Student: The target is chromosome partition protein Smc from Methanobacteriaceae: MKDTEARIKELEKKLKSRESDIENLQEKLRTNKDMLQDVIQEKNQIKLRLQEYDLNLTDAKLSQYQKLQEDHQKLVHRLQVTKKHLDDARDEIAILREIIDDLTHRGLFDRIRGRYPESLKKYKK

The starting minibinder is: SERERILRRIEEVAPELYAVAEQLRELNRRIRAASPEERERMRPEWRRLMEELMRLQNILFSLGRMVPGDAEDLAYDIAYEADQIADEA

Structure prediction before any mutation:
Amino acid sequence: MKDTEARIKELEKKLKSRESDIENLQEKLRTNKDMLQDVIQEKNQIKLRLQEYDLNLTDAKLSQYQKLQEDHQKLVHRLQVTKKHLDDARDEIAILREIIDDLTHRGLFDRIRGRYPESLKKYKK
Amino acid sequence: SERERILRRIEEVAPELYAVAEQLRELNRRIRAASPEERERMRPEWRRLMEELMRLQNILFSLGRMVPGDAEDLAYDIAYEADQIADEA
């Protein structure tokens, strides 16, 4: 009885911790979505501006052209990194939600027996 | 429902966006193989396709923001994938 109650409290603590993790990841996800949109549009705007330059450039215009090429390359890289971070956050949220669902839908049976769902096993790695 | 209507709109825009992205990929390949004179003749179509890509991406971003969650994720994934196709050198 007392041992089962302690195990239930432990699982409830884990559940709250995972819910907090999800909230933090959702904030990161929102930020990454805003960044992805901004980076895509800025990258393509720079690409449009680059094609407007006359290849017979003055030294001053050449410097500006080279700066835009550098900015474009940086934004291409930043886009790929932002997409990876967004995908990683979505994958982690999906895993945490499955763990929470398993814990809440199997709660009484699993709390009595002390078994963990398979989705929690995956998360431990 | 409003969510389903927006999802259908996203799914209607997607093939149009992919088609523009594929046309850009093909045009970029032709531009790389072309002489400077030929590249200059291709520039107006390249610009037109780039502007269309960005327009359709903005529509997807706007639609996605109207339905947070899986619909938003779908819209952003489509916009990103199309951008990668168009930038594929």
């Amino acid at each position: 009885m007392k041992d089962t109650e302690a195990r239930i409290k432990e699982l409830e603590k884990k559940l709250k911790s995972r819910e907090s993790d999800i909230e933090n990841l959702q904030e990161k996800l929102r930020t990454n979505k805003d960044m992805l949109q901004d980076v895509i549009q800025e990258k393509n705007q720079i690409k449009l501006r680059l094609q407007e330059y006359d290849l017979n450039l003055t030294d001053a215009k050449l410097s500006q052209y080279q700066k835009l090429q550098e900015d474009h390359q940086k934004l291409v890289h930043r886009l790929q990194v932002t997409k990876k971070h967004l995908d990683d956050a979505r994958d982690e949220i999906a895993i945490l939600r499955e763990i929470i669902d398993d814990l809440t839908h199997r709660g009484l049976f699993d709390r009595i027996r002390g078994r963990y769902p398979e989705s929690l096993k995956k998360y431990k790695k | 429902s409003e969510r389903e209507r927006i999802l259908r709109r996203i799914e209607e825009v997607a093939p149009e966006l992919y088609a523009v992205a594929e046309q850009l990929r093909e045009l970029n390949r032709r531009i790389r193989a072309a002489s400077p004179e030929e590249r200059e003749r291709m520039r107006p179509e390249w610009r037109r396709l780039m502007e269309e890509l960005m327009r359709l991406q903005n529509i997807l971003f706007s639609l996605g923001r109207m339905v947070p969650g899986d619909a938003e994720d779908l819209a952003y994934d489509i916009a990103y994938e199309a951008d990668q196709i168009a930038d594929e050198a």

All structures and outcomes here are predictions from modelled interfaces, not measurements.

What follows from changing binder glutamate 72 to arginine, aspartate 77 to asparagine and tyrosine 80 to glutamine?

Tutor: Predicted affinity falls sharply, and no reliable pose emerges. Loop residue Glu72 paired with target Lys33; on helix 3, Asp77 paired with target Lys83 and Arg90, and Tyr80 lay against target Leu79 and Lys83. Removing acids from this positive surface probably hurts. The starting design remains the template, the best design so far.

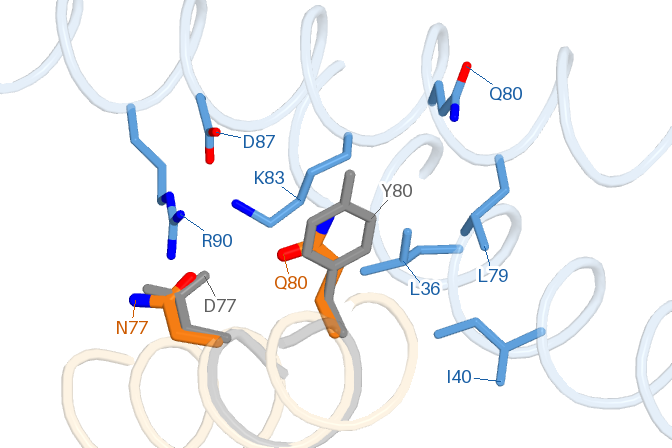
Tyrosine 80 to glutamine and aspartate 77 to asparagine, overlaid on the earlier pose, with old side chains gray, new ones orange and target residues, including Lys83 and Arg90, blue. These views use one predicted model apiece and draw its polar contacts as dashes; the discussion ignores those that don't recur across predictions.

Student: And glutamine 57 to aspartate, tyrosine 76 to aspartate and aspartate 77 to tyrosine?

Tutor: This variant ranks far worse and cannot be placed confidently. Gln57, on helix 2, hydrogen-bonded to target Asn44, and Tyr76, on helix 3, to target Gln37. Both bonds and Asp77's salt bridges are at risk together.

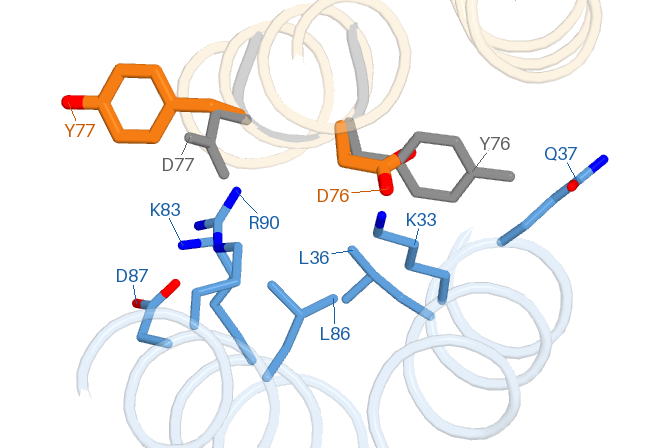
Tyrosine 76 to aspartate and aspartate 77 to tyrosine, overlaid on the earlier pose near target Lys33, Gln37 and Arg90.

Student: What about arginine 43 to phenylalanine, leucine 53 to phenylalanine and tyrosine 76 to arginine?

Tutor: Binding is much less likely, by the model, and the pose is uncertain. Phenylalanine cannot reproduce the hydrogen bond from Arg43, on helix 2, to the target's Gln51 backbone, and binder Arg76 may repel target Lys33, where the tyrosine rested.

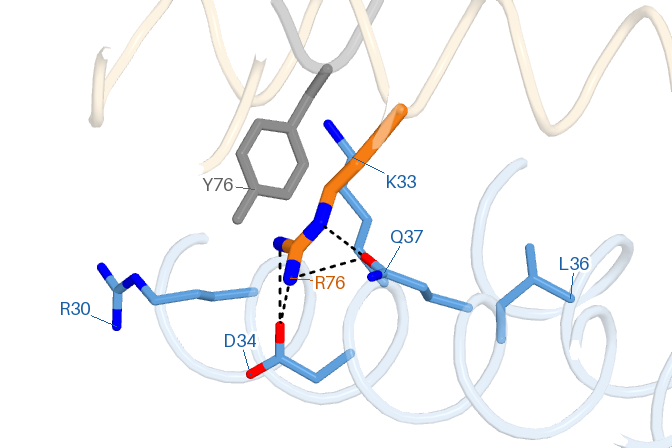
Tyrosine 76 to arginine, near target Arg30, Lys33 and Gln37.

Student: On helix 2, methionine 54 to alanine, glutamine 57 to asparagine and phenylalanine 61 to leucine?

Tutor: The modelled interaction gets much weaker, with no dependable pose. Met54 covered target Asn44, Gln45 and Leu48, while Phe61 met target Gln37. All three side chains shrink and may no longer reach the target helix.

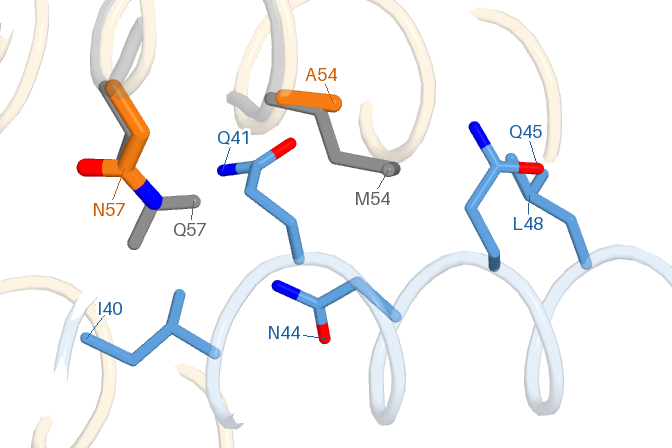
Methionine 54 to alanine and glutamine 57 to asparagine, overlaid on the earlier pose near target Asn44 and Leu48.

Student: Glutamate 72 to isoleucine, tyrosine 80 to histidine and aspartate 87 to glutamate?

Tutor: Predicted affinity falls. Ile72 touches target Lys33 without the salt bridge, and binder Asn58 loses its hydrogen bond to target Gln41. Those losses may matter most, since the binder's His80 and Glu87 keep their predecessors' partners.

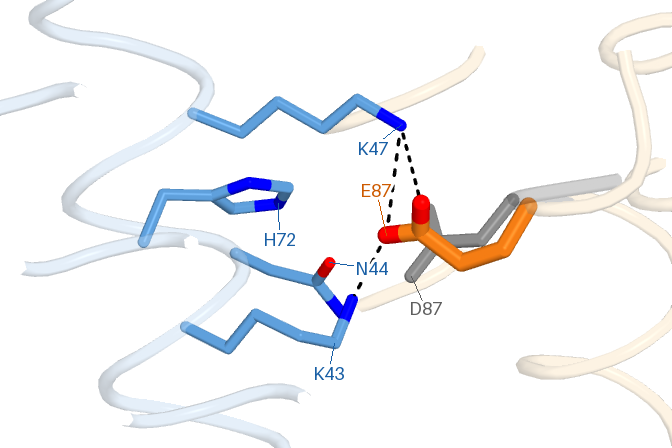
Aspartate 87 to glutamate near target Lys43 and Lys47, with the old binder overlaid on the new pose.

Student: How about tryptophan 46 to tyrosine, alanine 79 to isoleucine and aspartate 87 to glutamate?

Tutor: Predicted affinity rises, and this becomes the template. On helix 3, the longer Glu87 keeps the salt bridges to target Lys43 and Lys47, lies against both, and hydrogen-bonds to target His72. Ile79 grazes target Ile40, while Tyr46, on helix 2, keeps target Leu48 and Gln51 but loses Lys47. Glutamate's reach plausibly helps, though the previous variant had it too.

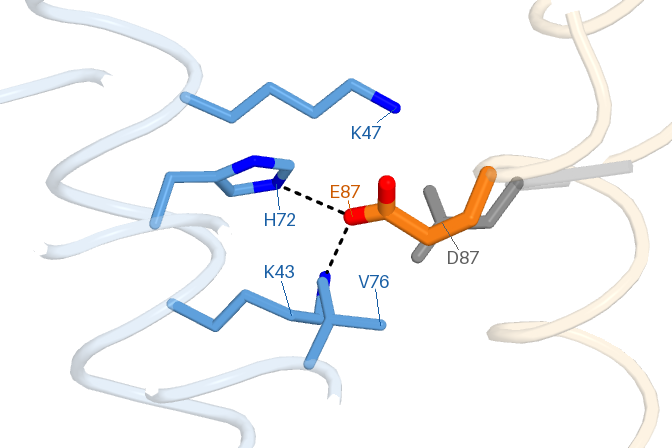
Aspartate 87 to glutamate, near target Lys43, Lys47 and His72.

Student: Arginine 43 to tyrosine, leucine 53 to histidine and arginine 65 to histidine?

Tutor: These helix 2 replacements are predicted to be neutral overall, so the template stays. Tyr43 trades contact with target Glu52 for Gln51, and His53 has no stable partner. His65 still hydrogen-bonds to target Gln37, so the lost salt bridge to target Asp34 seems dispensable.

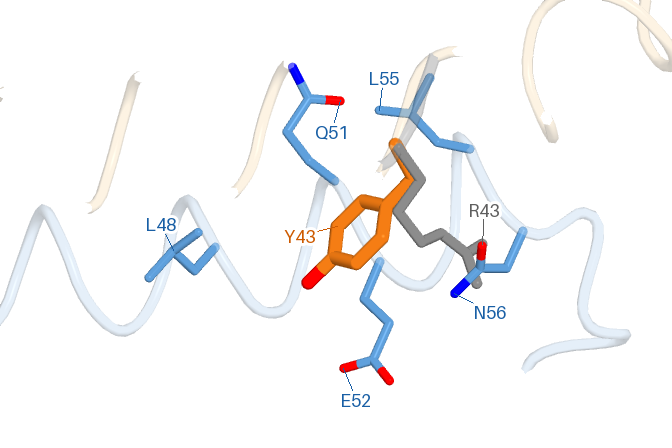
Arginine 43 to tyrosine, near target Gln51, Glu52 and Leu55.

Student: Methionine 54 to isoleucine, aspartate 73 to glutamate and glutamate 87 to isoleucine?

Tutor: The variant ranks far worse. Ile87 loses all the glutamate's contacts, and Ile54 loses target Gln45. In the loop, Glu73 gives up Asp73's salt bridges to target Lys33 and Arg90 despite keeping the charge. Losing charge pairs at both sites is a likely cause.

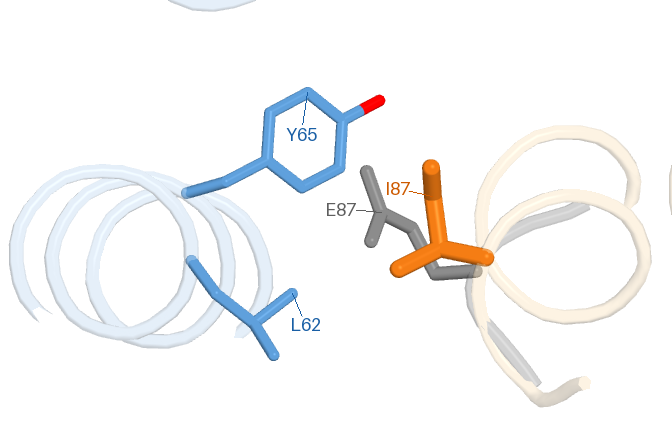
Glutamate 87 to isoleucine near target Leu62 and Tyr65, with the old binder overlaid on the new pose.

Student: What of arginine 43 to lysine, leucine 53 to phenylalanine and alanine 86 to serine?

Tutor: The modelled interaction gets stronger, and all three carry forward. Binder Arg43 rested against target Glu52 and Leu55; the lysine hydrogen-bonds to the target's Glu52 backbone and pairs with its Asp54. It is the likeliest contributor, as Phe53 has no lasting contact and Ser86 only brushes target Lys47.

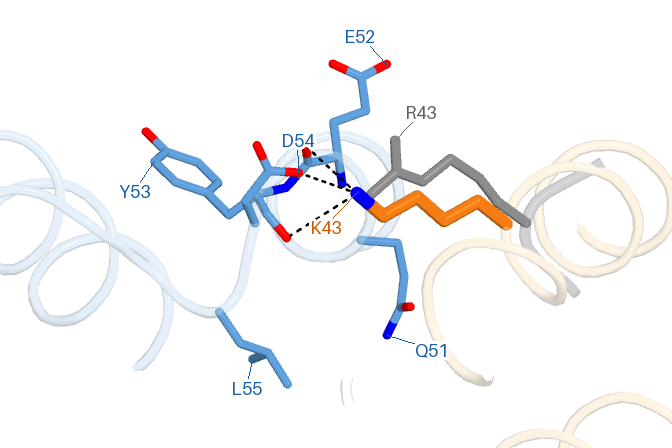
Arginine 43 to lysine, near target Gln51, Glu52 and Asp54.

Student: Alanine 19 to arginine, glutamate 72 to aspartate and aspartate 73 to threonine?

Tutor: This ranks better and becomes the template. Both loop positions surrender salt bridges, but Asp72 makes a backbone hydrogen bond with target Lys33, and Thr73, with its methyl and hydroxyl, touches target Leu86 and hydrogen-bonds to target Arg90. Binder Phe61 gains target Leu36 and Ile40, and binder Asp70 bonds to target Gln26, suggesting a closer fit. Arg19, on helix 1, makes no stable contact.

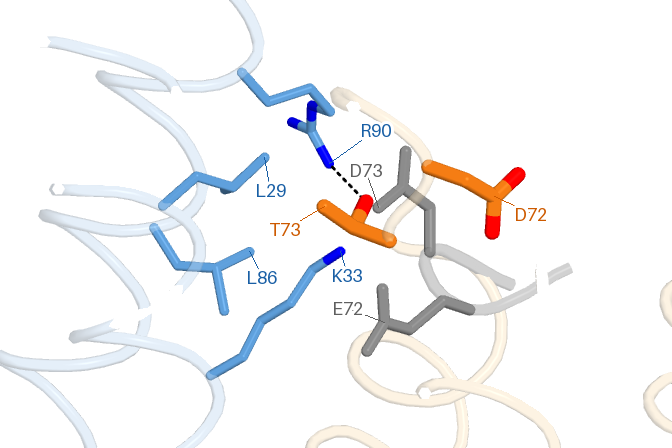
Aspartate 73 to threonine and glutamate 72 to aspartate, near target Lys33, Leu86 and Arg90.

Student: Glutamate 2 to arginine, methionine 54 to aspartate and phenylalanine 61 to valine?

Tutor: Predicted affinity falls steeply. Asp54 hydrogen-bonds to target Gln41 but abandons target Asn44 and Leu48, and the smaller Val61 misses target Leu36 and Ile40. Lost hydrophobic packing is the probable cost, since position 2, on helix 1, lies outside the interface.

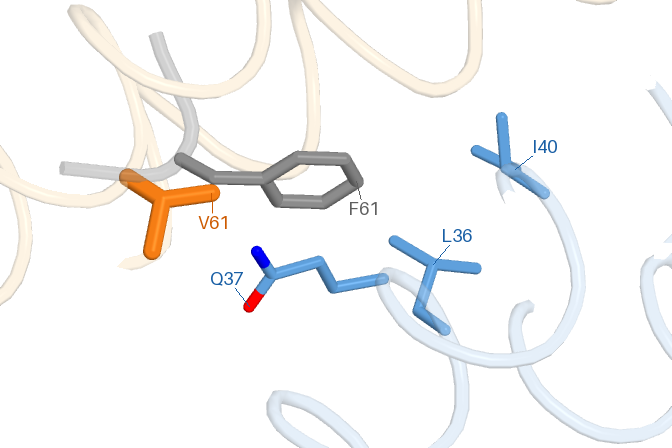
Phenylalanine 61 to valine, near target Leu36, Gln37 and Ile40.

Student: And phenylalanine 61 to tyrosine, aspartate 72 to glutamate and aspartate 83 to asparagine?

Tutor: Together they are predicted to be strongly deleterious. Tyr61 also loses target Leu36 and Ile40, and Asn83, on helix 3, exchanges a salt bridge with target Lys43 for hydrogen bonds. Glu72 regains its pairing with target Lys33, apparently too little to compensate.

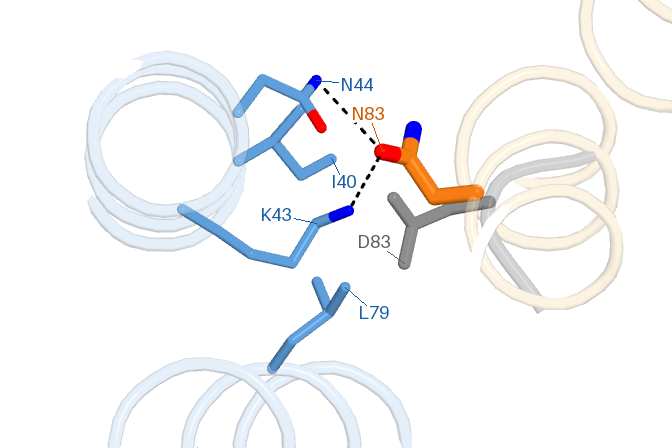
Aspartate 83 to asparagine, near target Lys43 and Asn44.

Student: Lysine 43 to glutamate, tyrosine 80 to phenylalanine and glutamate 87 to aspartate?

Tutor: The variant is less likely to bind, by the model. With its charge reversed, Glu43 loses target Glu52 and Asp54. The binder's shorter Asp87 keeps its salt bridges but misses target His72. Phe80 preserves the ring's contacts, making the other two more probable causes.

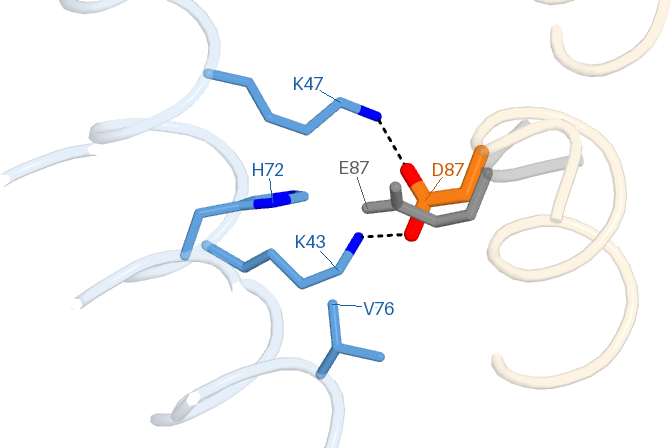
Glutamate 87 to aspartate, near target Lys43, Lys47 and His72.

Student: In the loop, aspartate 70 to leucine, alanine 71 to phenylalanine and aspartate 72 to tryptophan?

Tutor: The modelled interaction gets far weaker. Leu70 loses the hydrogen bond to target Gln26 and salt bridge to target Arg97, and Phe71 loses alanine's contact with target Ile93. Trp72 spreads over target Leu29, Lys33 and Leu86, but so much bulk may displace the loop.

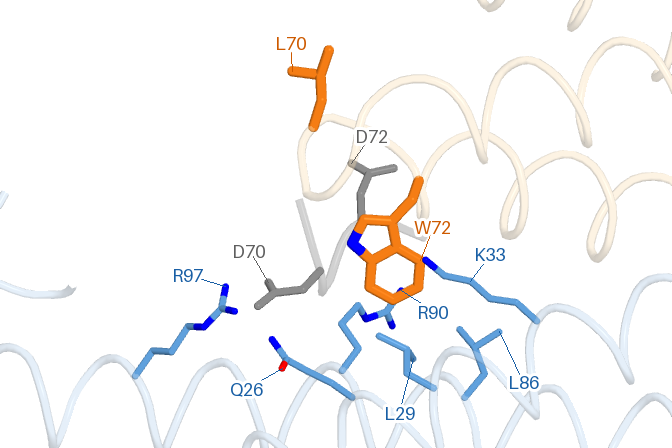
Aspartate 72 to tryptophan and aspartate 70 to leucine, near target Gln26, Lys33 and Arg97.

Student: Arginine 47 to methionine, alanine 71 to arginine and tyrosine 80 to aspartate?

Tutor: This ranks much worse. Met47, on helix 2, swaps a salt bridge with target Glu52 for contact with target Leu48. Asp80 loses the ring's hold on target Leu79 and Gln80. Arg71 still meets target Ile93, though nearby target arginines may repel it.

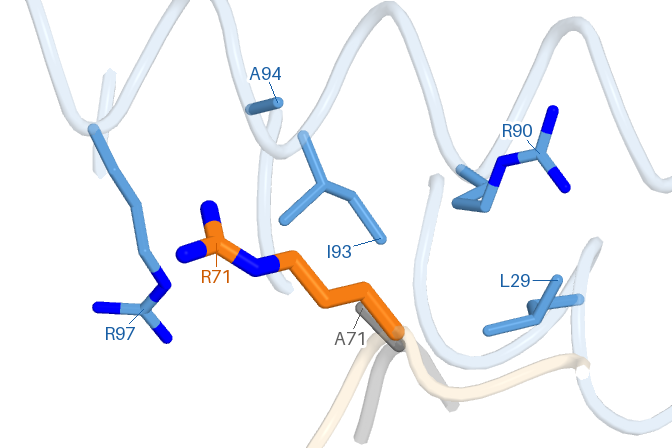
Alanine 71 to arginine, near target Arg90, Ile93 and Arg97.

Student: What happens with glutamate 40 to tyrosine, tyrosine 46 to asparagine and arginine 65 to threonine?

Tutor: Binding becomes far less likely, by the model. Tyr40, on helix 2, removes a like charge beside target Asp54, and Asn46 hydrogen-bonds to target Gln51. However, the short Thr65 loses target Asp34 and Gln37, and binder Lys43 and Met50 shed contacts too, perhaps because the helix shifts.

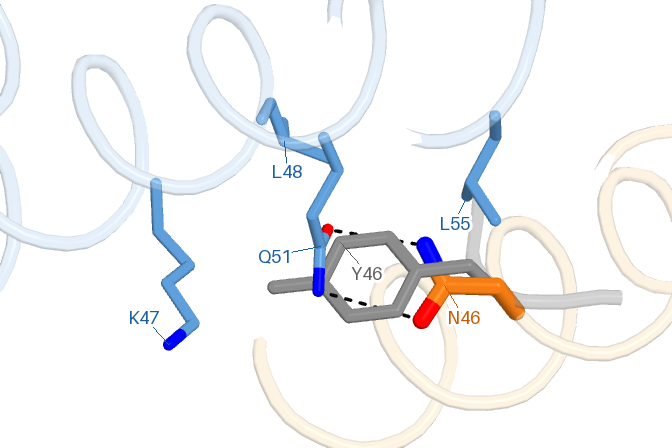
Tyrosine 46 to asparagine, near target Gln51 and Leu55.

Student: Asparagine 58 to arginine, aspartate 72 to tyrosine and aspartate 77 to asparagine?

Tutor: Predicted affinity falls a long way. Arg58, on helix 2, gains a hydrogen bond to target Gln41, but Tyr72 loses the backbone bond with target Lys33. Asn77 offers only a hydrogen bond to target Lys83 in place of salt bridges. Every variant removing this acid fares badly, although none isolates it.

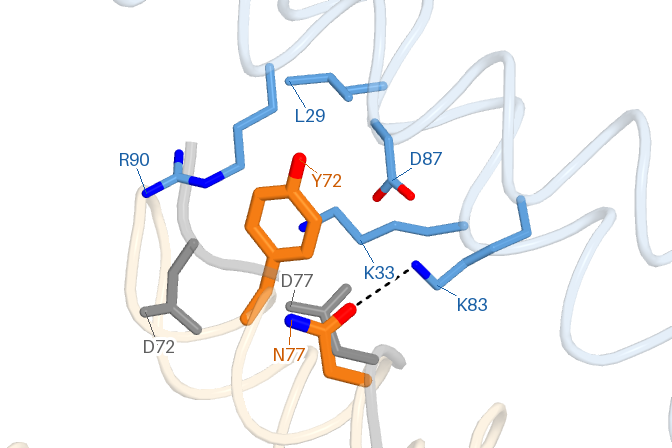
Aspartate 77 to asparagine and aspartate 72 to tyrosine, near target Lys33, Lys83 and Arg90.

Student: Arginine 39 to glutamine, tyrosine 46 to histidine and methionine 50 to histidine?

Tutor: The variant ranks about the same, and the template stays. Along helix 2, Gln39 loses target Leu55, His46 hydrogen-bonds to target Gln51, and His50 takes over methionine's contacts with target Asn44 and Leu48. This stretch seems to tolerate polar rings.

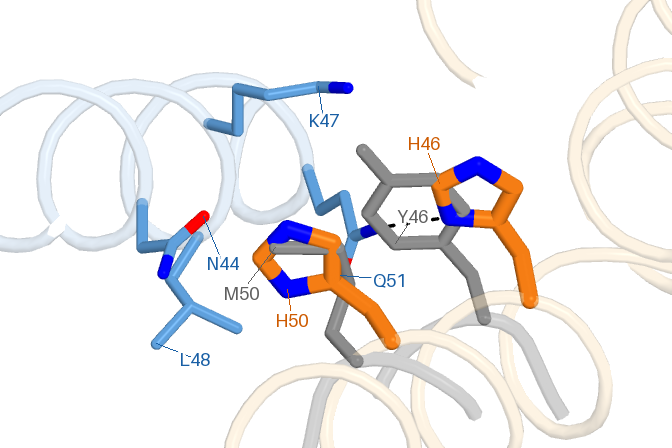
Methionine 50 to histidine and tyrosine 46 to histidine, near target Asn44, Leu48 and Gln51.

Student: Which design is best overall?

Tutor: The current template, which ranks far better than the start. It carries Arg19, Lys43, Tyr46, Phe53, Asp72, Thr73, Ile79, Ser86 and Glu87: SERERILRRIEEVAPELYRVAEQLRELNRRIRAASPEERERMKPEYRRLMEEFMRLQNILFSLGRMVPGDADTLAYDIIYEADQISEEA

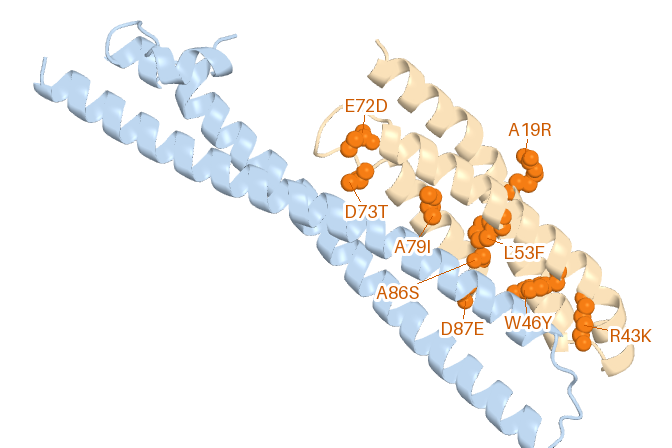
The final complex, with the target pale blue, the binder pale orange and side chains differing from the start as orange spheres.

Student: What does this target want from a binder?

Tutor: Replacements came in groups, so individual preferences are inferences. On helix 3, the predictions favor acids at 77, 83 and 87 facing the target's basic residues, with glutamate at 87 reaching target His72, and aromatic rings at 76 and 80.

On helix 2, they favor hydrophobic Met54 and Phe61 against target Leu48, Leu36 and Ile40, hydrogen-bonding side chains at 57 and 65, and lysine at 43 beside target Asp54. In the loop, they favor compact Asp70, Ala71, Asp72 and Thr73.

They disfavor removing the helix 3 acids, shrinking the hydrophobic anchors, placing an acid at binder position 43 and crowding the loop with large side chains.